Target, a DUF59 domain-containing protein from Archaea: MSTEQVDVREVQRQVSKVVDPEIGMPIVEMNLIDKLDIKGGEVDVEYHATTQYCPPVFALKISQDIRDGLMQVKGVNSVKVVVTGHYFADAINRQVNKPSTDQGAPPAEAPKQ

Starting design, a 72-residue minibinder: GNYMKKFKTLNELIDYIVEQVEDEIEDPDEKREVREIILEVLEKVKGSEDGIYFSDYQINGMAEFLLYIKNQ

Modelled complex:
Amino acid sequence: MSTEQVDVREVQRQVSKVVDPEIGMPIVEMNLIDKLDIKGGEVDVEYHATTQYCPPVFALKISQDIRDGLMQVKGVNSVKVVVTGHYFADAINRQVNKPSTDQGAPPAEAPKQ
Amino acid sequence: GNYMKKFKTLNELIDYIVEQVEDEIEDPDEKREVREIILEVLEKVKGSEDGIYFSDYQINGMAEFLLYIKNQ
């Protein structure tokens, strides 16, 4: 049973690695992050899409990269990622945040540029 | 050049998107789910007085997303 405190610096480091796959720029540099909230082992992240029209696969990739990166941080037990400002936001958020039927199933990844 | 495809009705746009993905989805329940997702999203779309405009880039992105979540 882990009671480790979440290292905020490691959370920020993992989020800073996430890039917009269309643009190739870190999303933190694009000022897309609206909320980063850590409560014990739970991390809640909210970000907004650059446009409601962007391909939803790219927004999904961003959300998955945030979730996967944060799940690597010691002490993190769950991650919730919410994108806003997109036509497909509800579908993306349901996909990213749905309960795992098996813990540890890897998400599909797009190649990095 | 023409950046946008014009659709006279929302149903015309939905049918076009479904045609891009339908042959690659084997499970009938997933086909129904895909159609429901598209309908849910596109009911929020506001068209102009002369039609609904989406580019091939936007349409292909929607189709790719739908196929991606289906192939989990």

The site was a largely nonpolar patch formed by target Pro55, Pro56, Val57, Leu60, Tyr87, Phe88, Ala91 and Ile92, bordered by Glu22, Tyr53, Gln64, Asp90, Arg94 and Gln95. The binder faced it mainly with helices 2 and 3. All structures and binding effects here came from computation rather than experiment.

## Candidate 1

Glu40→Trp/Phe54→Trp/Tyr57→Gln/Tyr68→His was expected to reduce affinity, and no reliable binding mode emerged. The original residues had supplied, respectively, a salt bridge to target Arg94, packing on Tyr87, a hydrogen bond to Glu22 and another to Gln64. With all four changed, none could be singled out.

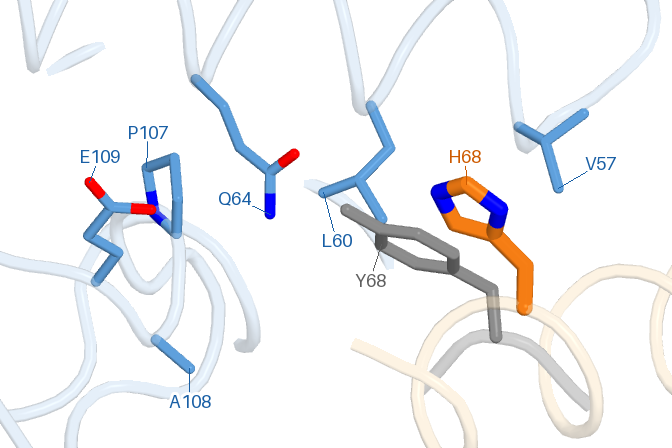
Tyr68→His near target Val57, Leu60 and Gln64, with the old side chain gray, the new one orange and target residues blue. Here and below, any dashes link polar atoms that lie close in one sampled model; the text goes by what most predictions agree on, which may be fewer bonds.

## Candidate 2

Ile37→Val left predicted affinity about the same and was not kept. The isoleucine in helix 2 had only grazed target Phe88 and Ala91, so there was probably little to lose when the shorter valine made no lasting contact.

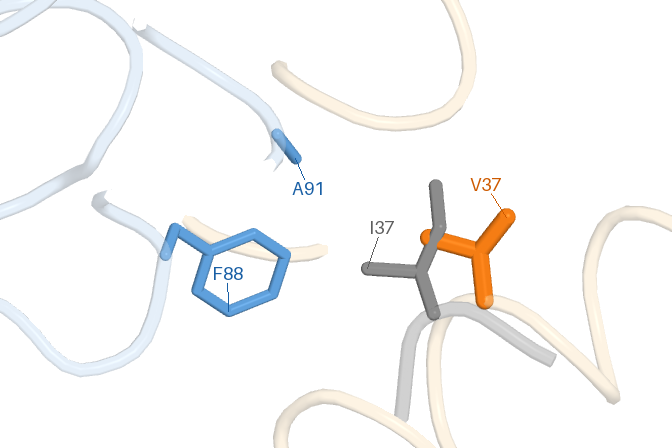
Ile37→Val beside target Phe88 and Ala91.

## Candidate 3

Gly61→Leu was expected to weaken binding. This helix 3 glycine had lightly touched target Pro55 and Pro56, and with leucine the binder could not be placed with confidence. A large branched side chain probably did not fit so close to the proline rings.

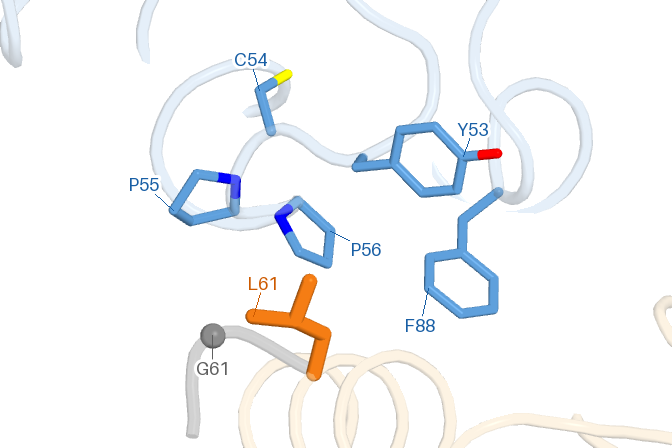
Gly61→Leu near target Tyr53, Pro55, Pro56 and Phe88.

## Candidate 4

Predicted affinity fell with Tyr57→Val/Met62→Phe/Leu66→Thr/Gln72→Ile, and the complex became uncertain. Valine could not reproduce the tyrosine's hydrogen bond to target Glu22, while a rigid ring replaced the flexible methionine against Phe88. Either might have mattered more than the marginal contacts of binder Leu66 and Gln72.

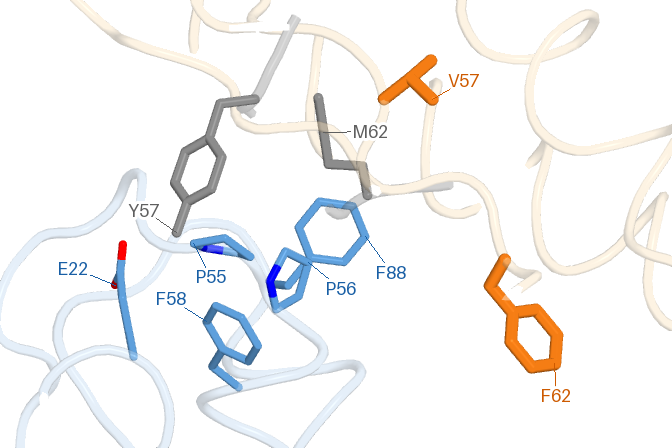
Tyr57→Val and Met62→Phe, overlaid on the earlier pose, near target Glu22, Pro55 and Phe88.

## Candidate 5

Tyr57→Lys alone was expected to reduce affinity, leaving no dependable pose. The tyrosine had rested on target Pro55 and hydrogen-bonded to Glu22. Although lysine could complement that glutamate's charge, it offered no flat face for the proline, which suggested that the ring mattered.

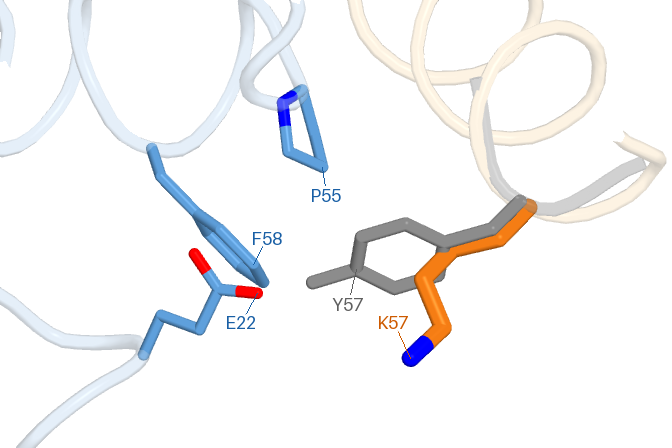
Tyr57→Lys, overlaid on the earlier pose, near target Glu22, Pro55 and Phe58.

## Candidate 6

For Glu40→Asn/Tyr57→Ala/Met62→Leu/Ile69→Val, the prediction was lower affinity and an unresolved binding mode. The substitutions removed the charge paired with target Arg94 and the ring on Pro55, and altered the side chains against Phe88 and Gln95. Their separate effects were unknown.

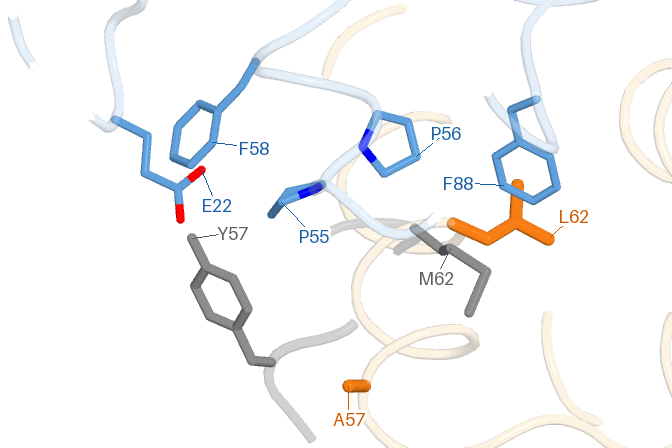
Tyr57→Ala and Met62→Leu near target Glu22, Pro55, Pro56 and Phe88.

## Candidate 7

Val41→Lys/Met62→Gln was expected to reduce affinity, with no convincing placement on the target. Binder Val41 had lain against target Tyr87 and Phe88, and binder Met62 against Phe88. Burying a charge or an amide on that aromatic surface was plausibly costly.

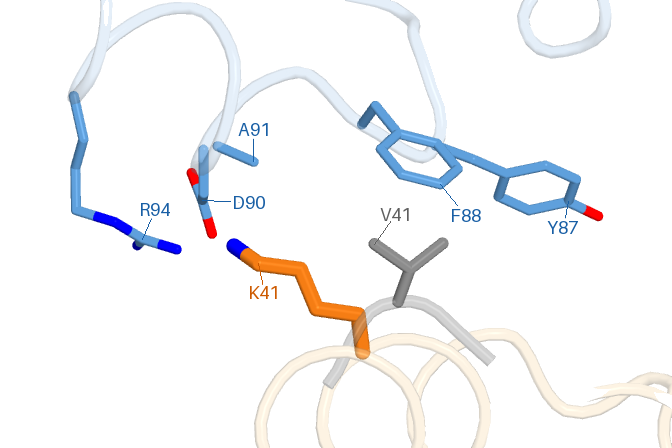
Val41→Lys, overlaid on the earlier pose, near target Tyr87, Phe88 and Asp90.

## Candidate 8

Val21→Ile/Gln72→Asn was expected to enhance affinity, and this became the best design so far. Binder position 21, in helix 1, made no lasting target contact in either form. At the binder's C-terminus, glutamine had only brushed target Gln95, whereas asparagine hydrogen-bonded through its backbone to Gln95 and Lys98 and also bonded to the backbone of Gly104. The shorter amide may have suited this polar edge, though it was not tested alone.

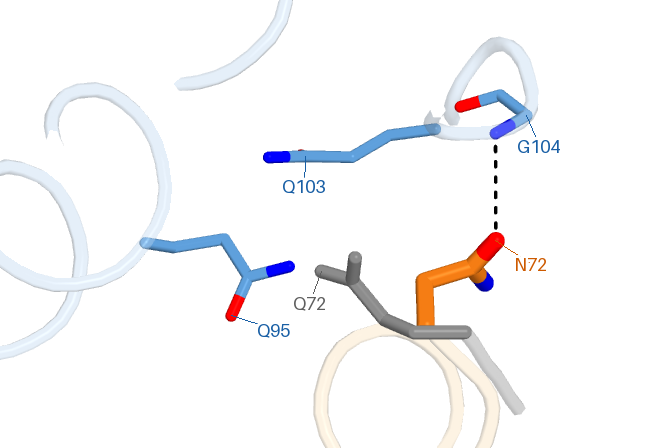
Gln72→Asn, with the old binder overlaid on the new pose, near target Gln95, Gln103 and Gly104.

## Candidate 9

Glu64→Asp/Tyr68→Asn lowered predicted affinity. The pose shifted, and binder residue 64 exchanged target Pro111 for Val57. Binder Tyr68 had packed against target Leu60, Gly104 and Pro106 and hydrogen-bonded to Gln64 and the Gly104 backbone; asparagine retained only Leu60. Other contacts with target residues 111–113 also disappeared, suggesting a looser hold on the target's C-terminal tail.

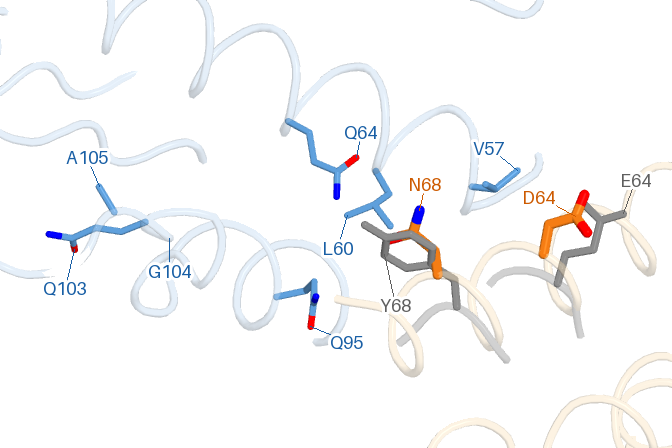
Glu64→Asp and Tyr68→Asn near target Val57, Leu60, Gln64 and Gly104.

## Candidate 10

Val41→Gly was expected to enhance affinity greatly and was carried forward. Valine had pressed against target Tyr87 and Phe88, which glycine hardly reached. Binder Leu42 and Met62 now packed on Tyr87, although binder Val45 lost that contact and Phe65 lost target Val57. Glycine usually destabilizes a helix, but here the space it opened probably let neighboring side chains fit the target better.

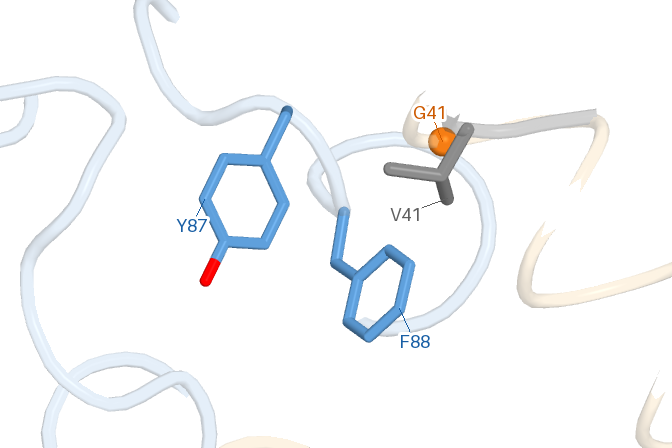
Val41→Gly beside target Tyr87 and Phe88.

## Candidate 11

A drop in affinity was predicted for Phe65→Tyr/Asn72→Glu. Tyrosine kept most of the phenylalanine's nonpolar contacts and added a hydrogen bond to the backbone of target Ala91. Glutamate, however, lost the bonds to target Gln95, Lys98 and Gly104, and the pose shifted. Those losses were a plausible cause, but the added hydroxyl could not be excluded.

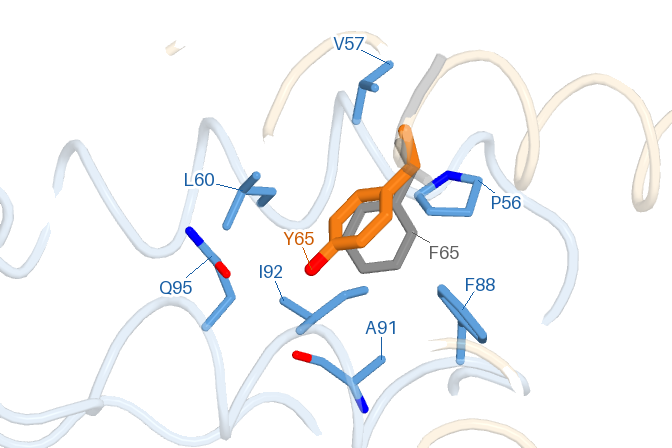
Phe65→Tyr among target Pro56, Leu60, Phe88, Ala91 and Ile92.

## Candidate 12

Gly1→Ser/Leu66→Met was expected to leave affinity essentially unchanged and was set aside. The binder's N-terminus still only skimmed target Gln113. Methionine in helix 3 reached target Phe88, where leucine had made no stable contact, but binder Met62 lost Tyr87. Extra packing did not necessarily bring a benefit.

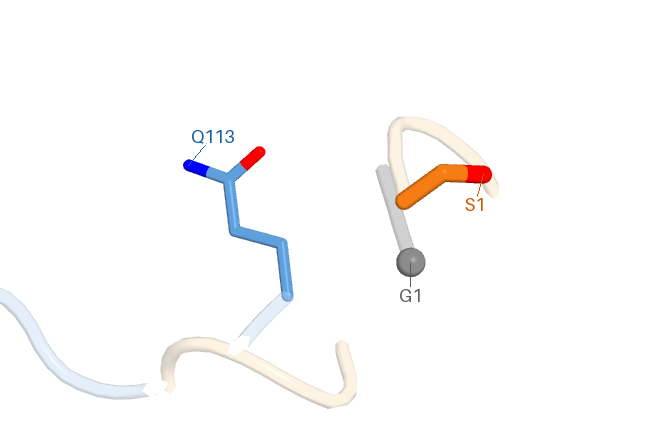
Gly1→Ser beside target Gln113.

## Candidate 13

Asn11→Glu/Gln20→Lys/Lys46→Pro/Gly61→Ser was expected to enhance affinity, making this the best design so far. The first three positions had no persistent target contacts before or after. Serine packed against target Pro55 and Pro111, apparently fitting where leucine had not, and binder Val45 gained target Tyr53. The improvement came despite lost hydrogen bonds from binder Tyr57 to Glu22 and binder Asn72 to Gln95. Serine was a plausible contributor, but the other substitutions could have acted through fold or charge.

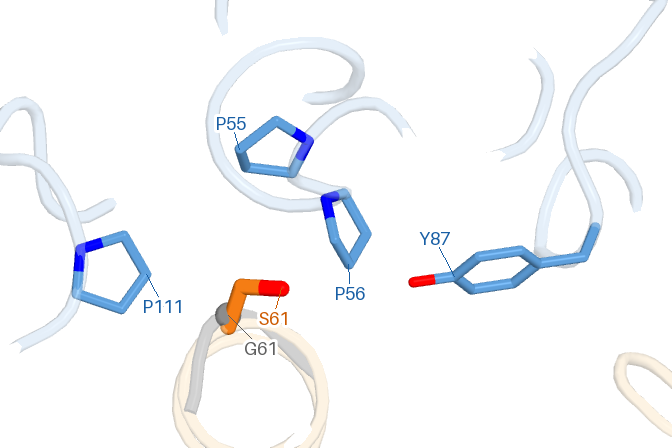
Gly61→Ser near target Pro55, Pro56, Tyr87 and Pro111.

## Candidate 14

On its own, Phe65→Leu was expected to reduce affinity. From the middle of helix 3, phenylalanine had contacted target Pro56, Leu60, Phe88, Ala91 and Ile92. Leucine kept all but Ala91 and probably filled the pocket less completely. New contacts from binder Val45 and Ser61 did not compensate.

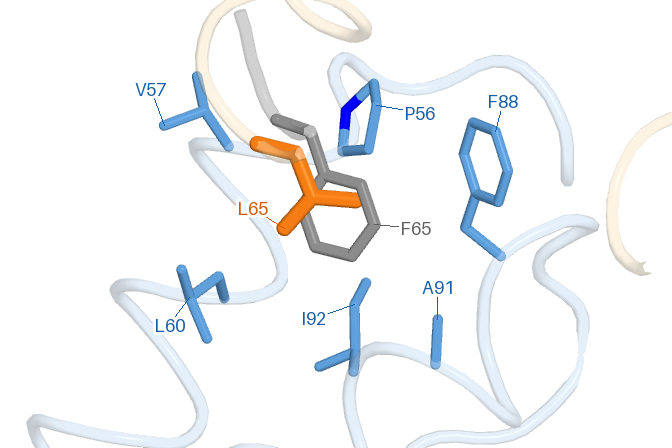
Phe65→Leu among target Pro56, Leu60, Phe88, Ala91 and Ile92.

## Candidate 15

Predicted affinity fell sharply with Leu42→Ile/Lys44→Arg/Phe65→Leu/Asn72→Trp, and no trustworthy pose remained. Binder Lys44 had by then no stable target contact, but Leu42 had packed on target Tyr87 and Asn72 had bonded to Lys98 and Gly104. Disturbing these may have compounded the penalty already seen for leucine at position 65.

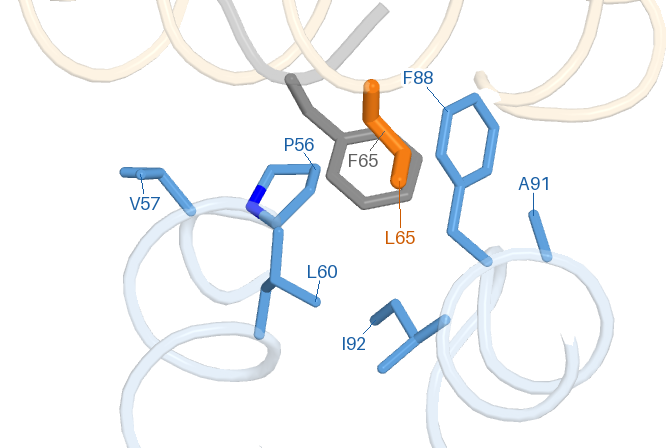
Phe65→Leu near target Pro56, Val57, Leu60 and Phe88.

## Candidate 16

Asp56→Asn/Tyr68→Gln was expected to reduce affinity. Binder position 56 did not engage the target in either form. Glutamine at 68 kept only target Leu60, giving up the tyrosine's packing on Gln95, Gly104 and Pro106 and both hydrogen bonds. As with asparagine, an amide seemed unable to replace both ring and hydroxyl.

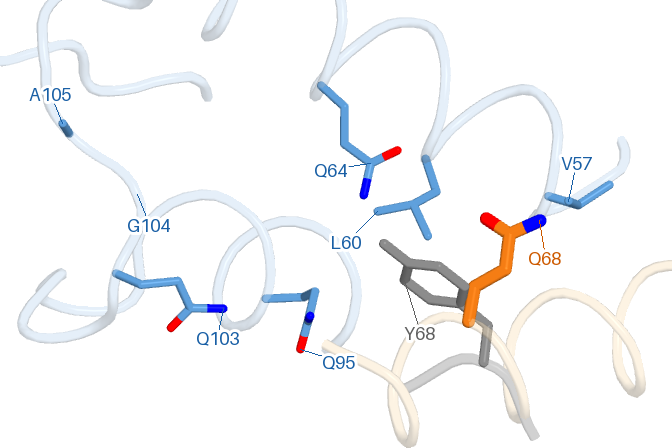
Tyr68→Gln near target Leu60, Gln64, Gln95 and Gly104.

## Candidate 17

A large loss of affinity was expected from Ile37→Leu/Glu40→Lys/Gly41→Val/Tyr57→Lys. Leucine lost the faint contacts at binder position 37, the charge reversal at 40 removed the salt bridge to target Arg94, and valine again pressed on Tyr87 and Phe88. Binder Lys57 formed a salt bridge with target Glu22 but surrendered packing on Pro55, Ala110, Pro111 and Gln113. Earlier single substitutions made positions 41 and 57 likely contributors.

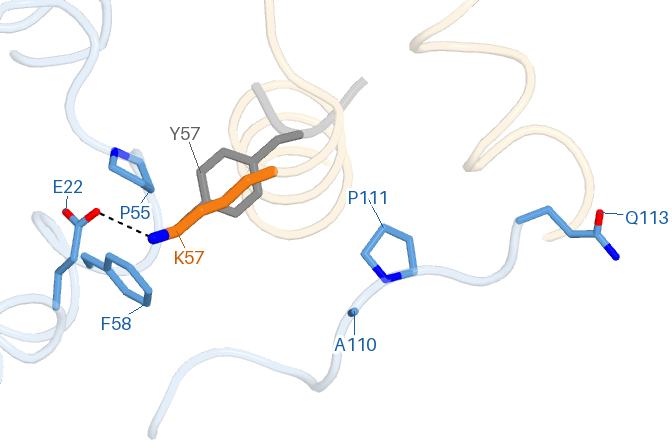
Tyr57→Lys near target Glu22, Pro55, Ala110, Pro111 and Gln113.

## What the predictions favored

Candidate 13 was the best design overall, with a confidently modelled interface and much higher predicted affinity than the start. It carried Asn11→Glu/Gln20→Lys/Val21→Ile/Val41→Gly/Lys46→Pro/Gly61→Ser/Gln72→Asn.

Final design: GNYMKKFKTLEELIDYIVEKIEDEIEDPDEKREVREIILEGLEKVPGSEDGIYFSDYQINSMAEFLLYIKNN

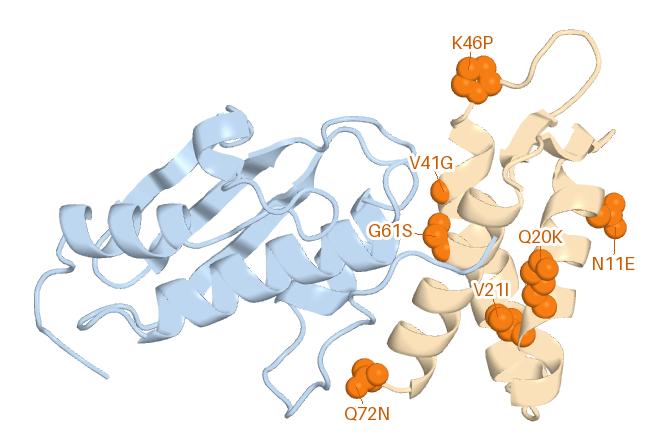
The final complex, with the target pale blue, the binder pale orange and side chains that differ from the start as orange spheres.

The predictions favored three aromatic side chains along binder helix 3: Tyr57 against target Pro55 and the tail, Phe65 in the nonpolar pocket, and Tyr68 spanning Leu60, Gln64 and Gly104. They also favored small residues at close approaches: glycine at binder position 41, with Leu42 and Met62 covering target Tyr87 and Phe88, and serine or glycine at 61. At the edges, the best design paired binder Asn72 with target Lys98 and Gly104, and binder Glu40 with Arg94, despite the nearby like charge of Asp90. The evidence for Tyr68, Leu42, Met62, Asn72, Glu40 and Ser61 came only from combined substitutions.

The main things to avoid were bulk at binder positions 41 and 61, smaller or nonaromatic replacements for the three rings, and trading the packing of Tyr57 for a salt bridge to target Glu22.